Nanobody variants against the bacterial S23 ribosomal protein

Target sequence: MRKFKELQIWQLGIEITKAIYKIAEKLPKEERFGIRSQMTRAAVSIPTNIAEGSSRQSDVDFRRFLEIALGSLYELETQLIVLKELSIIDNKELDPIFEIIEQESKMINRFMSKVKTFSNSPTPKPQHLTPKTQPK

Starting nanobody, numbered sequentially along the chain: QVQLQESGGGLVQPGGSLRLSCAASGSISSLDAMGWYRQAPGKQREPVAISVFGDNKNYAEPVKGRFTISRDNAQNKVYLQMNSLKPEDTAVYYCWLYTSELPPLSWGQGTQVTVSS

This is the structural model for those sequences.
């Protein structure tokens, strides 16, 4: 759905991914097949899961994909903390990236609070596809 | 290449106000992230405020309710309105800009804010 491209959480996820690829270019050769690969995979997963979740008809499914995106975001944050603690990348280059990641986390959490979750998953019941709509 | 220049710092009494400005030499996209850091003497740099996509803003706890970040993409400027200033706000204030262009991250040179009676 082209609607996912209008989501600010998706747009910021793309910008985070671009930032991570730039950081990855600065990594020493010995890190190229370890943490570099893990970082870029985690970064790409953020906007990918937001986009996939947005295509789902169920609010439960959409929320599940948003939670996966948050997990990838936290994995990425941890990897950047490792780079910072090992002094592999200058703090001046990493610190704004940490602020952008924190903002993405807050935006995704705020977005999830707007996406309703049905608590009755063991039995089939009508689901909201849009506000005030209950299609079957 | 984008270069940043802060202005608006100075000496002010406790309870006073200052408005910091950060001018960018290049175009700023609505998708760019912008923010302010500060560094007090003998302390590490700390985040102050961030703005993404216009209305998405966040502030460090010590400044919530007193500071306001805003941006004017048409004029390529970012602002930090600082009200109810306290001596602990004394620091050099740096703006930063993250963009999808190269180089993706730019820092300003800093502007001194001094709050003392």
């Amino acid at each position: 759905m082209r609607k996912f491209k209008e989501l600010q959480i998706w747009q910021l996820g793309i910008e985070i991914t671009k930032a991570i690829y730039k950081i990855a270019e600065k990594l020493p050769k010995e890190e190229r097949f370890g943490i570099r690969s893990q970082m870029t995979r985690a970064a790409v997963s953020i906007p990918t899961n937001i986009a996939e979740g947005s295509s789902r008809q169920s609010d439960v499914d959409f929320r599940r994909f948003l939670e996966i995106a948050l997990g990838s975001l936290y994995e990425l944050e941890t990897q950047l903390i490792v780079l910072k603690e090992l002094s592999i990348i200058d703090n001046k280059e990493l610190d704004p990236i940490f602020e952008i990641i924190e903002q993405e986390s807050k935006m995704i959490n705020r977005f999830m609070s707007k996406v309703k979750t049905f608590s009755n998953s063991p039995t089939p019941k009508p689901q909201h596809l849009t506000p005030k709509t209950q299609p079957k | 290449q984008v270069q940043l220049q802060e202005s608006g710092g100075g000496l002010v009494q406790p309870g006073g106000s200052l408005r910091l400005s950060c001018a960018a030499s290049g175009s700023i996209s609505s998708l760019d992230a912008m923010g302010w850091y500060r560094q007090a003497p003998g302390k590490q740099r700390e985040p102050v405020a961030i703005s993404v996509f216009g209305d998405n803003k966040n502030y460090a706890e010590p400044v919530k309710g007193r500071f306001t970040i805003s941006r004017d993409n048409a004029q390529n400027k970012v602002y930090l309105q600082m009200n109810s200033l306290k001596p602990e706000d004394t620091a050099v204030y740096y703006c930063w800009l993250y963009t999808s262009e190269l180089p993706p991250l730019s820092w300003g040179q800093g502007t001194q804010v001094t709050v003392s009676s």

All structures and outcomes here are computed, with each verdict resting on a predicted interface rather than an experiment.

1. Problem: What does L31V/F53W do to the starting design, the first parent? Solution: The variant is far inferior by the score, and the model cannot place it reliably. In the parent, CDR1 residue L31 grazes target Q11 and E15, while CDR2 residue F53 rests against target Q8, Q11, L12 and M107. Tryptophan may be too bulky there, but either substitution could be responsible.

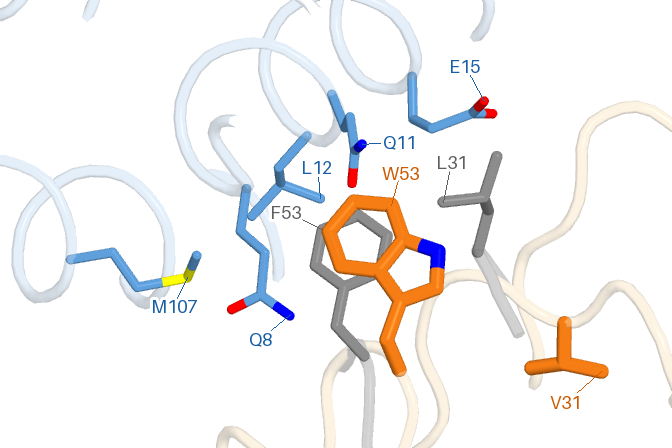
L31V/F53W near target Q8, Q11, L12, E15 and M107, with old side chains gray, new ones orange and target residues blue. Only one of the repeated predictions is pictured each time, with dashes for its possible hydrogen bonds; only those that persist from model to model count as bonds in the text.

2. Problem: How does F53Y/S100H compare with the same parent? Solution: It comes out behind in the prediction. Y53 keeps target Q8 and hydrogen-bonds to the L12 backbone, but loses the packing with Q11, L12 and M107. In CDR3, H100 forms a hydrogen bond to target E15, which serine only brushes. The new polar contacts may not repay the lost nonpolar ones.

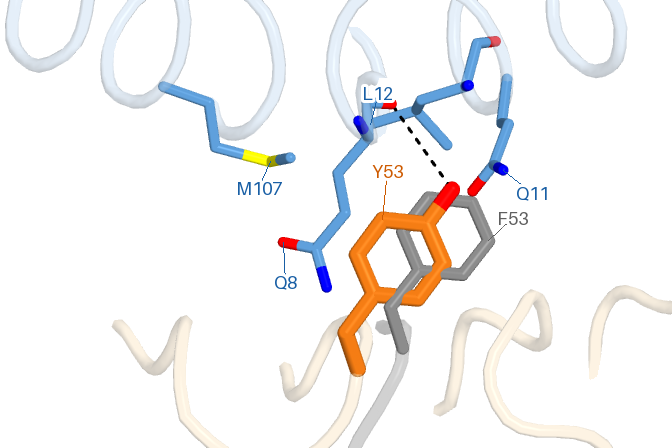
F53Y beside target Q8, Q11, L12 and M107.

3. Problem: What follows from Y98W/T99S in CDR3? Solution: The calculation favors it, and it becomes the parent. Y98 touches target A19, I97 and I100 and hydrogen-bonds to the A19 backbone. W98 trades the A19 contacts for packing with E15 and keeps both isoleucines, while binder L102 leaves target K22. Neither residue at binder position 99 engages the target steadily. The broader ring may cover this patch better, though the substitutions arrive together.

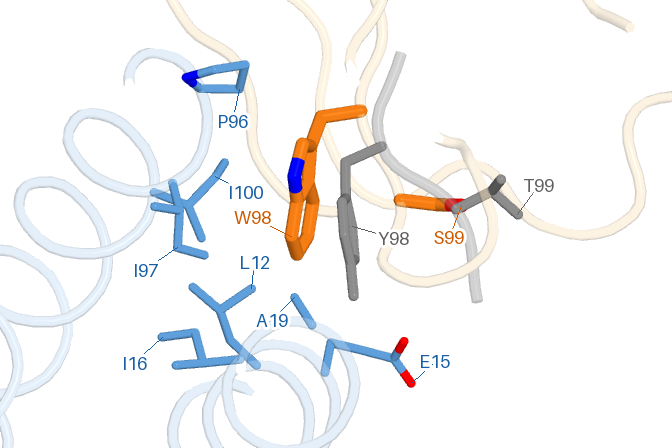
Y98W/T99S with target E15, A19, I97, I100 and their neighbors.

4. Problem: How does the Y98W/T99S parent respond to K57T in CDR2? Solution: The predicted effect is strongly negative, leaving no dependable binding arrangement. The parent's K57 makes only glancing contact with target R110, so the contacts do not explain a loss this large.

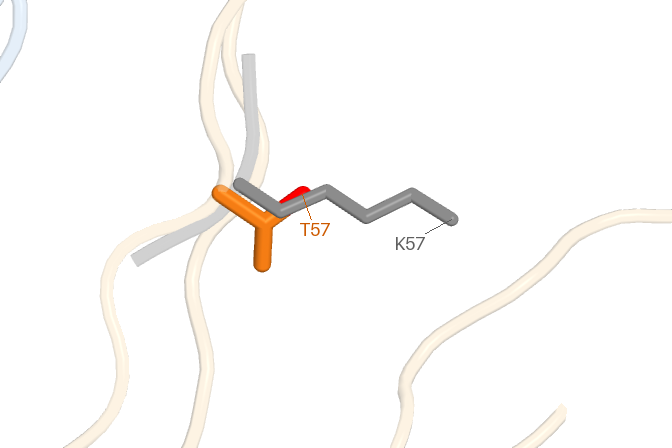
K57T, with the variant overlaid on the parent's pose.

5. Problem: What happens with W98Y, which restores tyrosine while keeping S99? Solution: This variant falls far behind in the prediction, and its placement becomes uncertain. It gives up the indole that lies against target E15, I97 and I100. T99S alone therefore does not reproduce the earlier gain: with serine next door, the model needs the tryptophan.

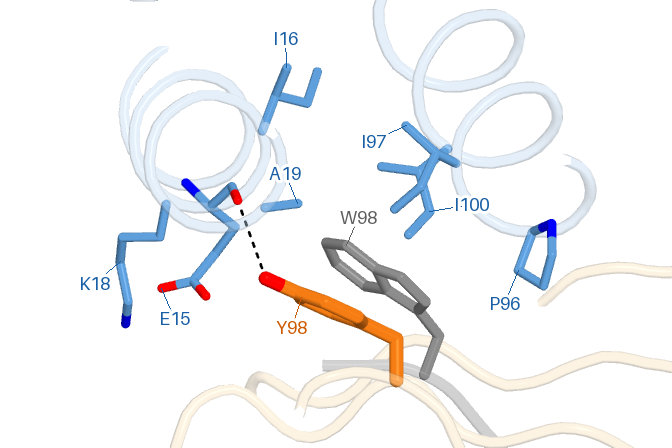
W98Y among target residues including E15, A19, I97 and I100.

6. Problem: How does W98R fare at the same position? Solution: By the model it is much less likely to bind, and no trustworthy complex emerges. Arginine could in principle pair with target E15, but it puts a flexible, charged group where tryptophan meets target I97 and I100. Together with the tyrosine result, this suggests a preference for a large, mostly nonpolar ring.

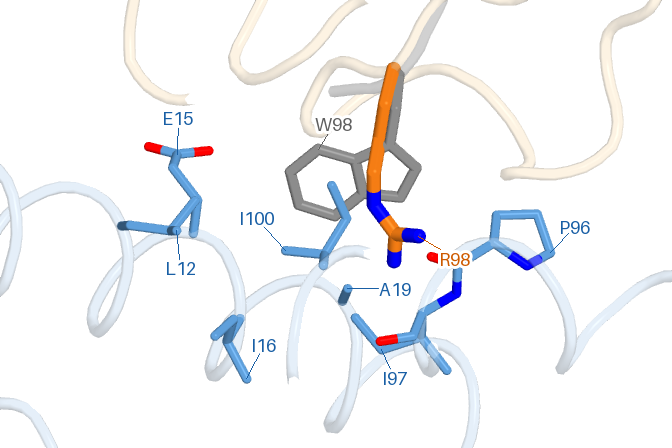
W98R overlaid on the parent's pose, near target E15, I97 and I100.

7. Problem: What is the effect of A33P/P103V? Solution: The calculation disfavors it. In CDR1, P33 sits more firmly against target I100 than alanine does, and in CDR3, V103 reaches target K22 where proline has no steady partner. However, binder N56 loses its hydrogen bond to target R110. Adding one proline and removing another may reshape the loops at a cost exceeding the new packing.

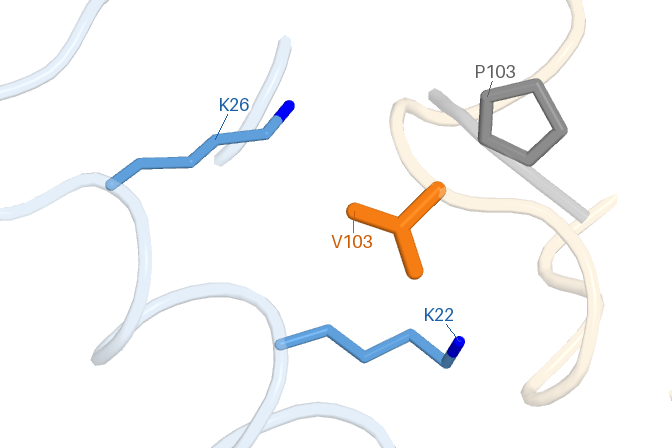
P103V near target K22 and K26.

8. Problem: Where does S100T stand against the parent? Solution: It is inferior by the score. In this parent, binder S100 touches and hydrogen-bonds to target E15, and its backbone bonds to target K22. T100 only skims E15 and K18. Threonine retains a hydroxyl, but its extra methyl may prevent the geometry those bonds require.

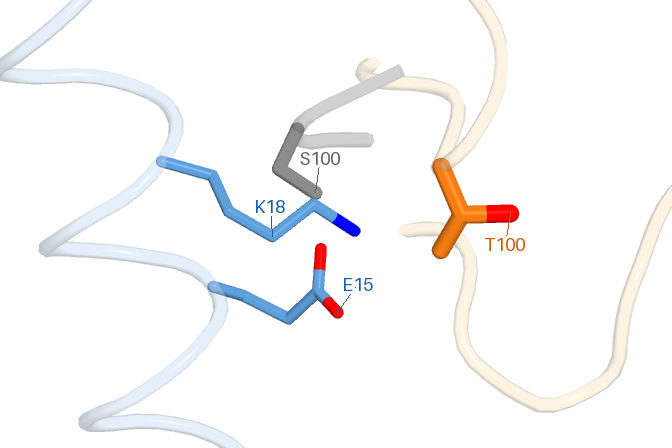
S100T near target E15 and K18, with the parent overlaid on the new pose.

9. Problem: And what of S100V? Solution: The predicted effect is large and negative. Valine still leans on target E15, but the hydrogen bonds to E15 and K22 disappear. It is branched like threonine and also lacks a hydroxyl, which may make it a poorer neighbor for these charged residues.

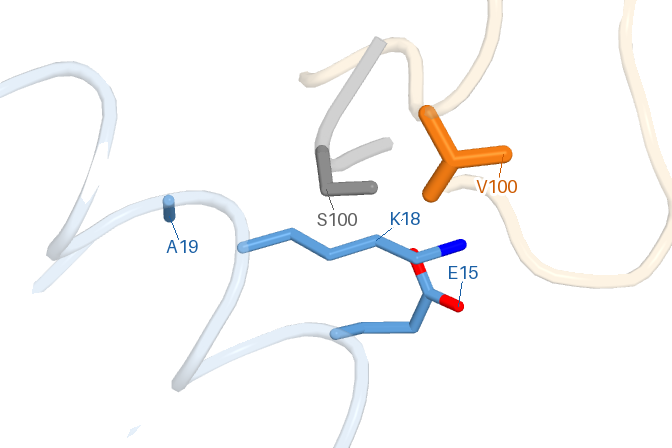
S100V beside target E15, K18 and A19.

10. Problem: How does S100P compare? Solution: It trails the parent in the prediction, though by less than valine. Proline likewise keeps contact with target E15 while losing both hydrogen bonds. It has no hydroxyl to offer and restricts the backbone, so it probably cannot reproduce serine's polar fit.

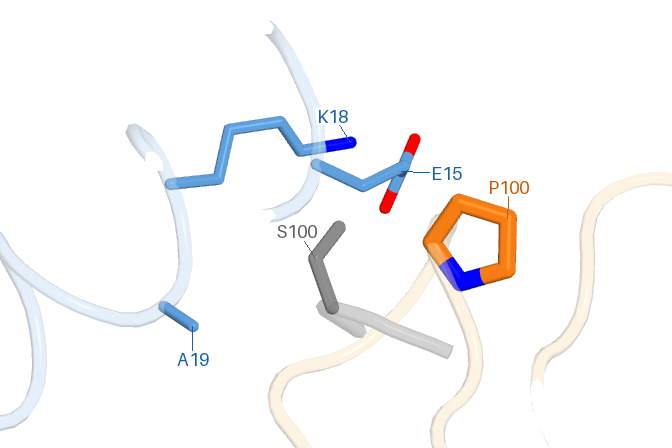
S100P beside target E15, K18 and A19.

11. Problem: What does V52S/P104K do? Solution: The calculation heavily disfavors it and settles on no reliable pose. The parent's V52, in CDR2, nestles against target L12, Q103 and M107, and its P104, in CDR3, touches target E93. Serine offers less nonpolar surface, while lysine adds positive charge facing a lysine-rich target. Either could contribute.

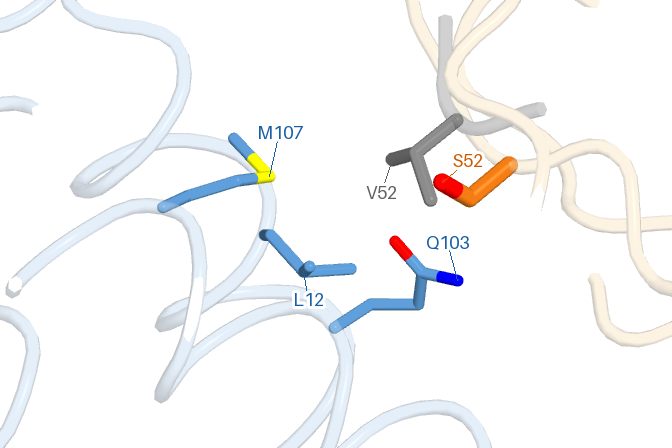
V52S with target L12, Q103 and M107.

12. Problem: What is predicted for F53T/S100R? Solution: The variant is far less likely to bind, by the model, which cannot position it with confidence. Threonine removes the ring covering target Q8, Q11, L12 and M107. Arginine replaces the small serine bonded to target E15 and K22 and may be repelled by nearby lysines. Two contact sites change at once, so the cost cannot be apportioned.

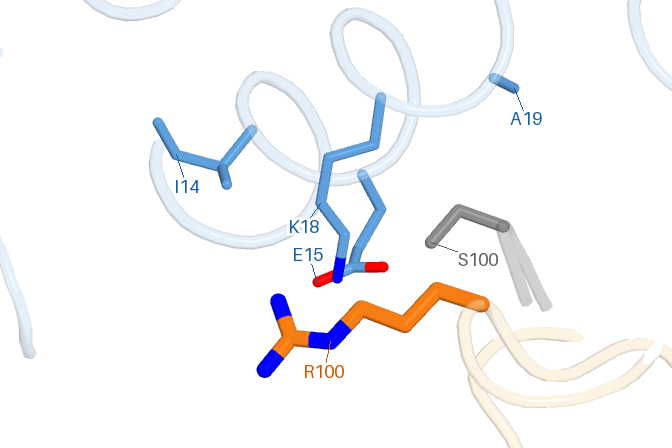
S100R overlaid on the parent's pose, near target I14, E15, K18 and A19.

13. Problem: How does A33F alter the picture? Solution: It comes out behind in the prediction. Where alanine just reaches target I100, phenylalanine presses against both I100 and L12. Yet binder V52 loses target L12, and binder N56 loses its bond to target R110. As in the variant containing P33, a larger residue here may gain local contact while nudging CDR2 out of place.

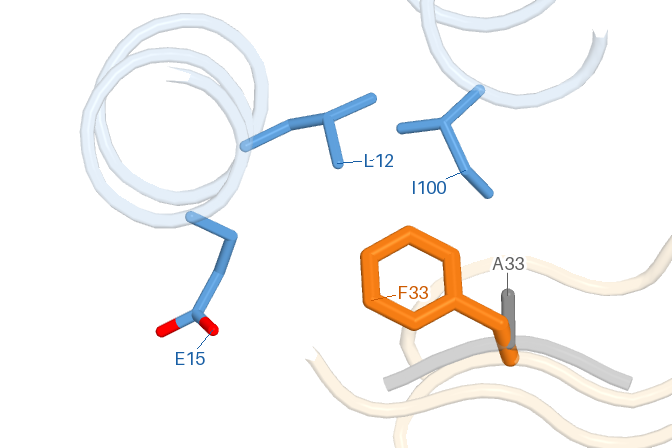
A33F with target L12, E15 and I100.

14. Problem: What comes of F53L/N56L in CDR2? Solution: The predicted effect is negative. L53 keeps target Q8, Q11 and L12 but misses M107. L56 touches target Q8 and M107 but cannot make asparagine's hydrogen bonds to Q8 and R110. Elsewhere, binder L102 regains target K22, and binder R45 approaches the similarly charged target K92. The lost bonds and the smaller residue at 53 are both plausible costs.

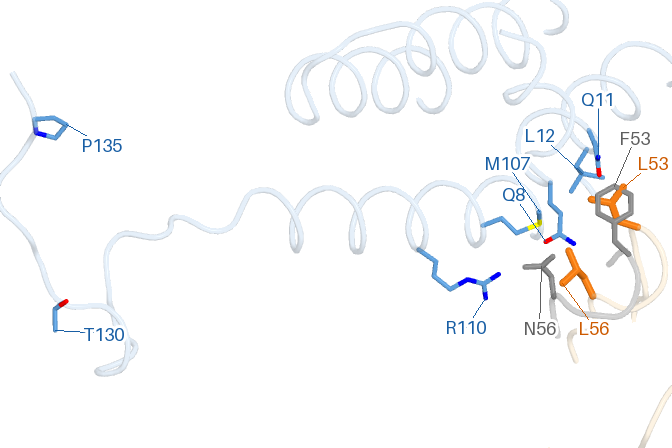
F53L/N56L with target residues including Q8, Q11, L12, M107 and R110.

15. Problem: How does V52A/D55S perform? Solution: It is far inferior by the score, with no convincing placement on the target. Alanine shortens the side chain meeting target L12, Q103 and M107, and serine replaces a CDR2 aspartate that hydrogen-bonds to target Q8. Both variants that shrink V52 fare badly, suggesting its bulk matters, but each carries a second substitution.

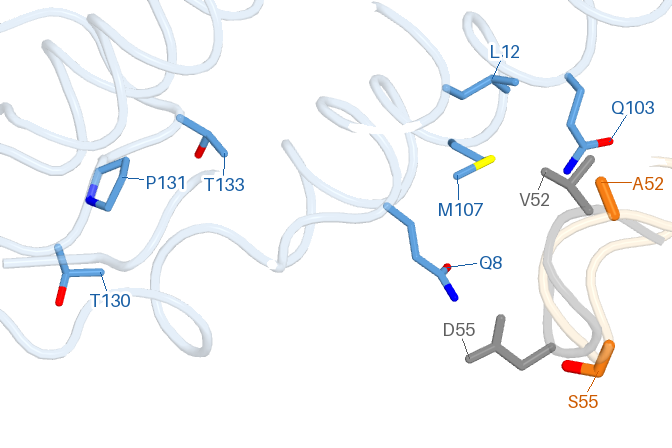
V52A/D55S with target residues including Q8, L12, Q103 and M107.

16. Problem: What about D55H on its own? Solution: The calculation disfavors it. Histidine preserves the hydrogen bond to target Q8, and binder R45 moves close to the positive charge of target K92. These contacts do not clearly explain the decline, though aspartate's charge or its influence on loop shape may matter.

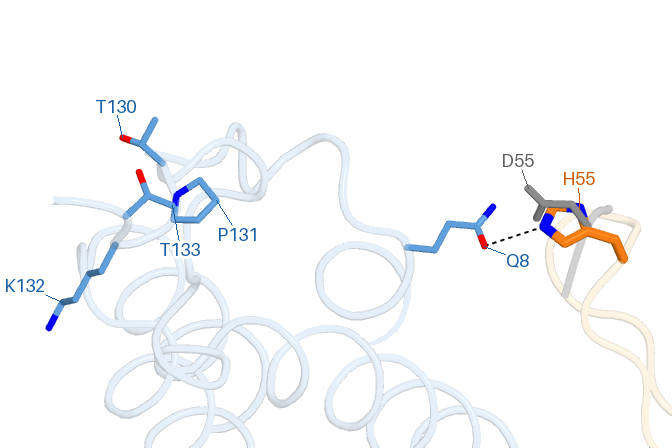
D55H near target Q8 and T130 through T133.

17. Problem: What results from N56A/S100R? Solution: The variant lands far behind in the prediction, without a well-defined complex. Alanine cannot supply N56's hydrogen bonds to target Q8 and R110 and offers less surface to M107. Arginine again replaces the serine engaging target E15 and K22. Both substitutions disturb polar contacts, and neither is tested alone.

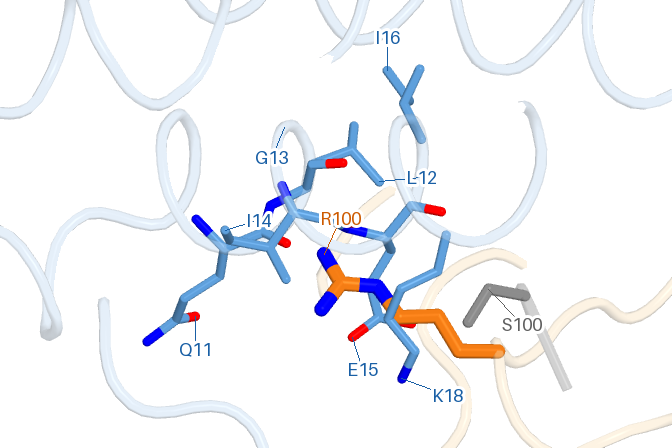
S100R overlaid on the parent's pose, near target E15, K18 and neighboring residues.

18. Problem: What does P104E do in CDR3? Solution: It is far superior by the score and becomes the parent. Proline's contact with target E93 is lost, and glutamate finds no steady partner. Instead, binder W98 gains a hydrogen bond to target E15 and packing with K18, although binder R45 nears the like charge of target K92. The benefit appears indirect: removing proline may let the loop settle differently, and negative charge may suit the target's lysines.

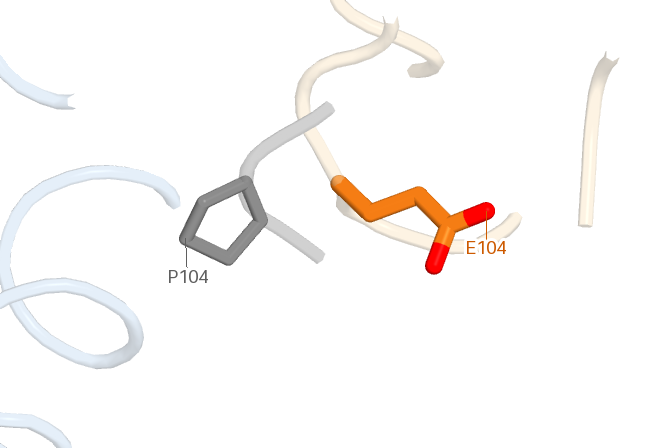
P104E, with the parent overlaid on the new pose.

The best design carries Y98W/T99S/P104E. It has a confidently predicted interface and comes out far ahead of the start.

Final sequence: QVQLQESGGGLVQPGGSLRLSCAASGSISSLDAMGWYRQAPGKQREPVAISVFGDNKNYAEPVKGRFTISRDNAQNKVYLQMNSLKPEDTAVYYCWLWSSELPELSWGQGTQVTVSS

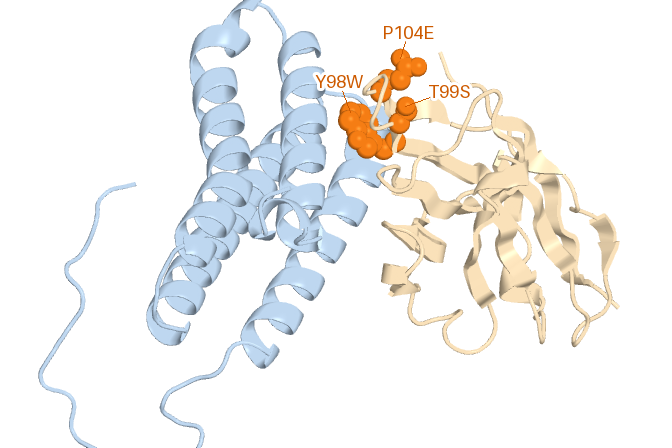
The final complex, with the target pale blue, the binder pale orange and side chains differing from the start as orange spheres.

What does this target want from a binder? In CDR3, the predictions favor tryptophan at 98, covering target K18, A19 and I100 and hydrogen-bonding to E15. They favor a small, polar serine at 100, which in the final model bonds to target E15 and K18, and glutamate over proline at 104. In CDR2, they favor nonpolar V52 and F53 around target L12, with N56 bonding to target Q8 and R110, although this evidence comes from paired substitutions.

The modelled interface also rests on binder residues never varied here. Y37 and N58 hydrogen-bond to target E99 and K106, respectively, while the hydrophobic I50, W96, L105 and W107 cover the helical surface from target K92 to I100.

The calculations argue against tyrosine or arginine at binder position 98, branched residues or proline at 100, and added bulk at 33. They also favor keeping D55 and K57, despite their modest contacts. An extra contact is a poor guide when it comes at the expense of existing packing or hydrogen bonds.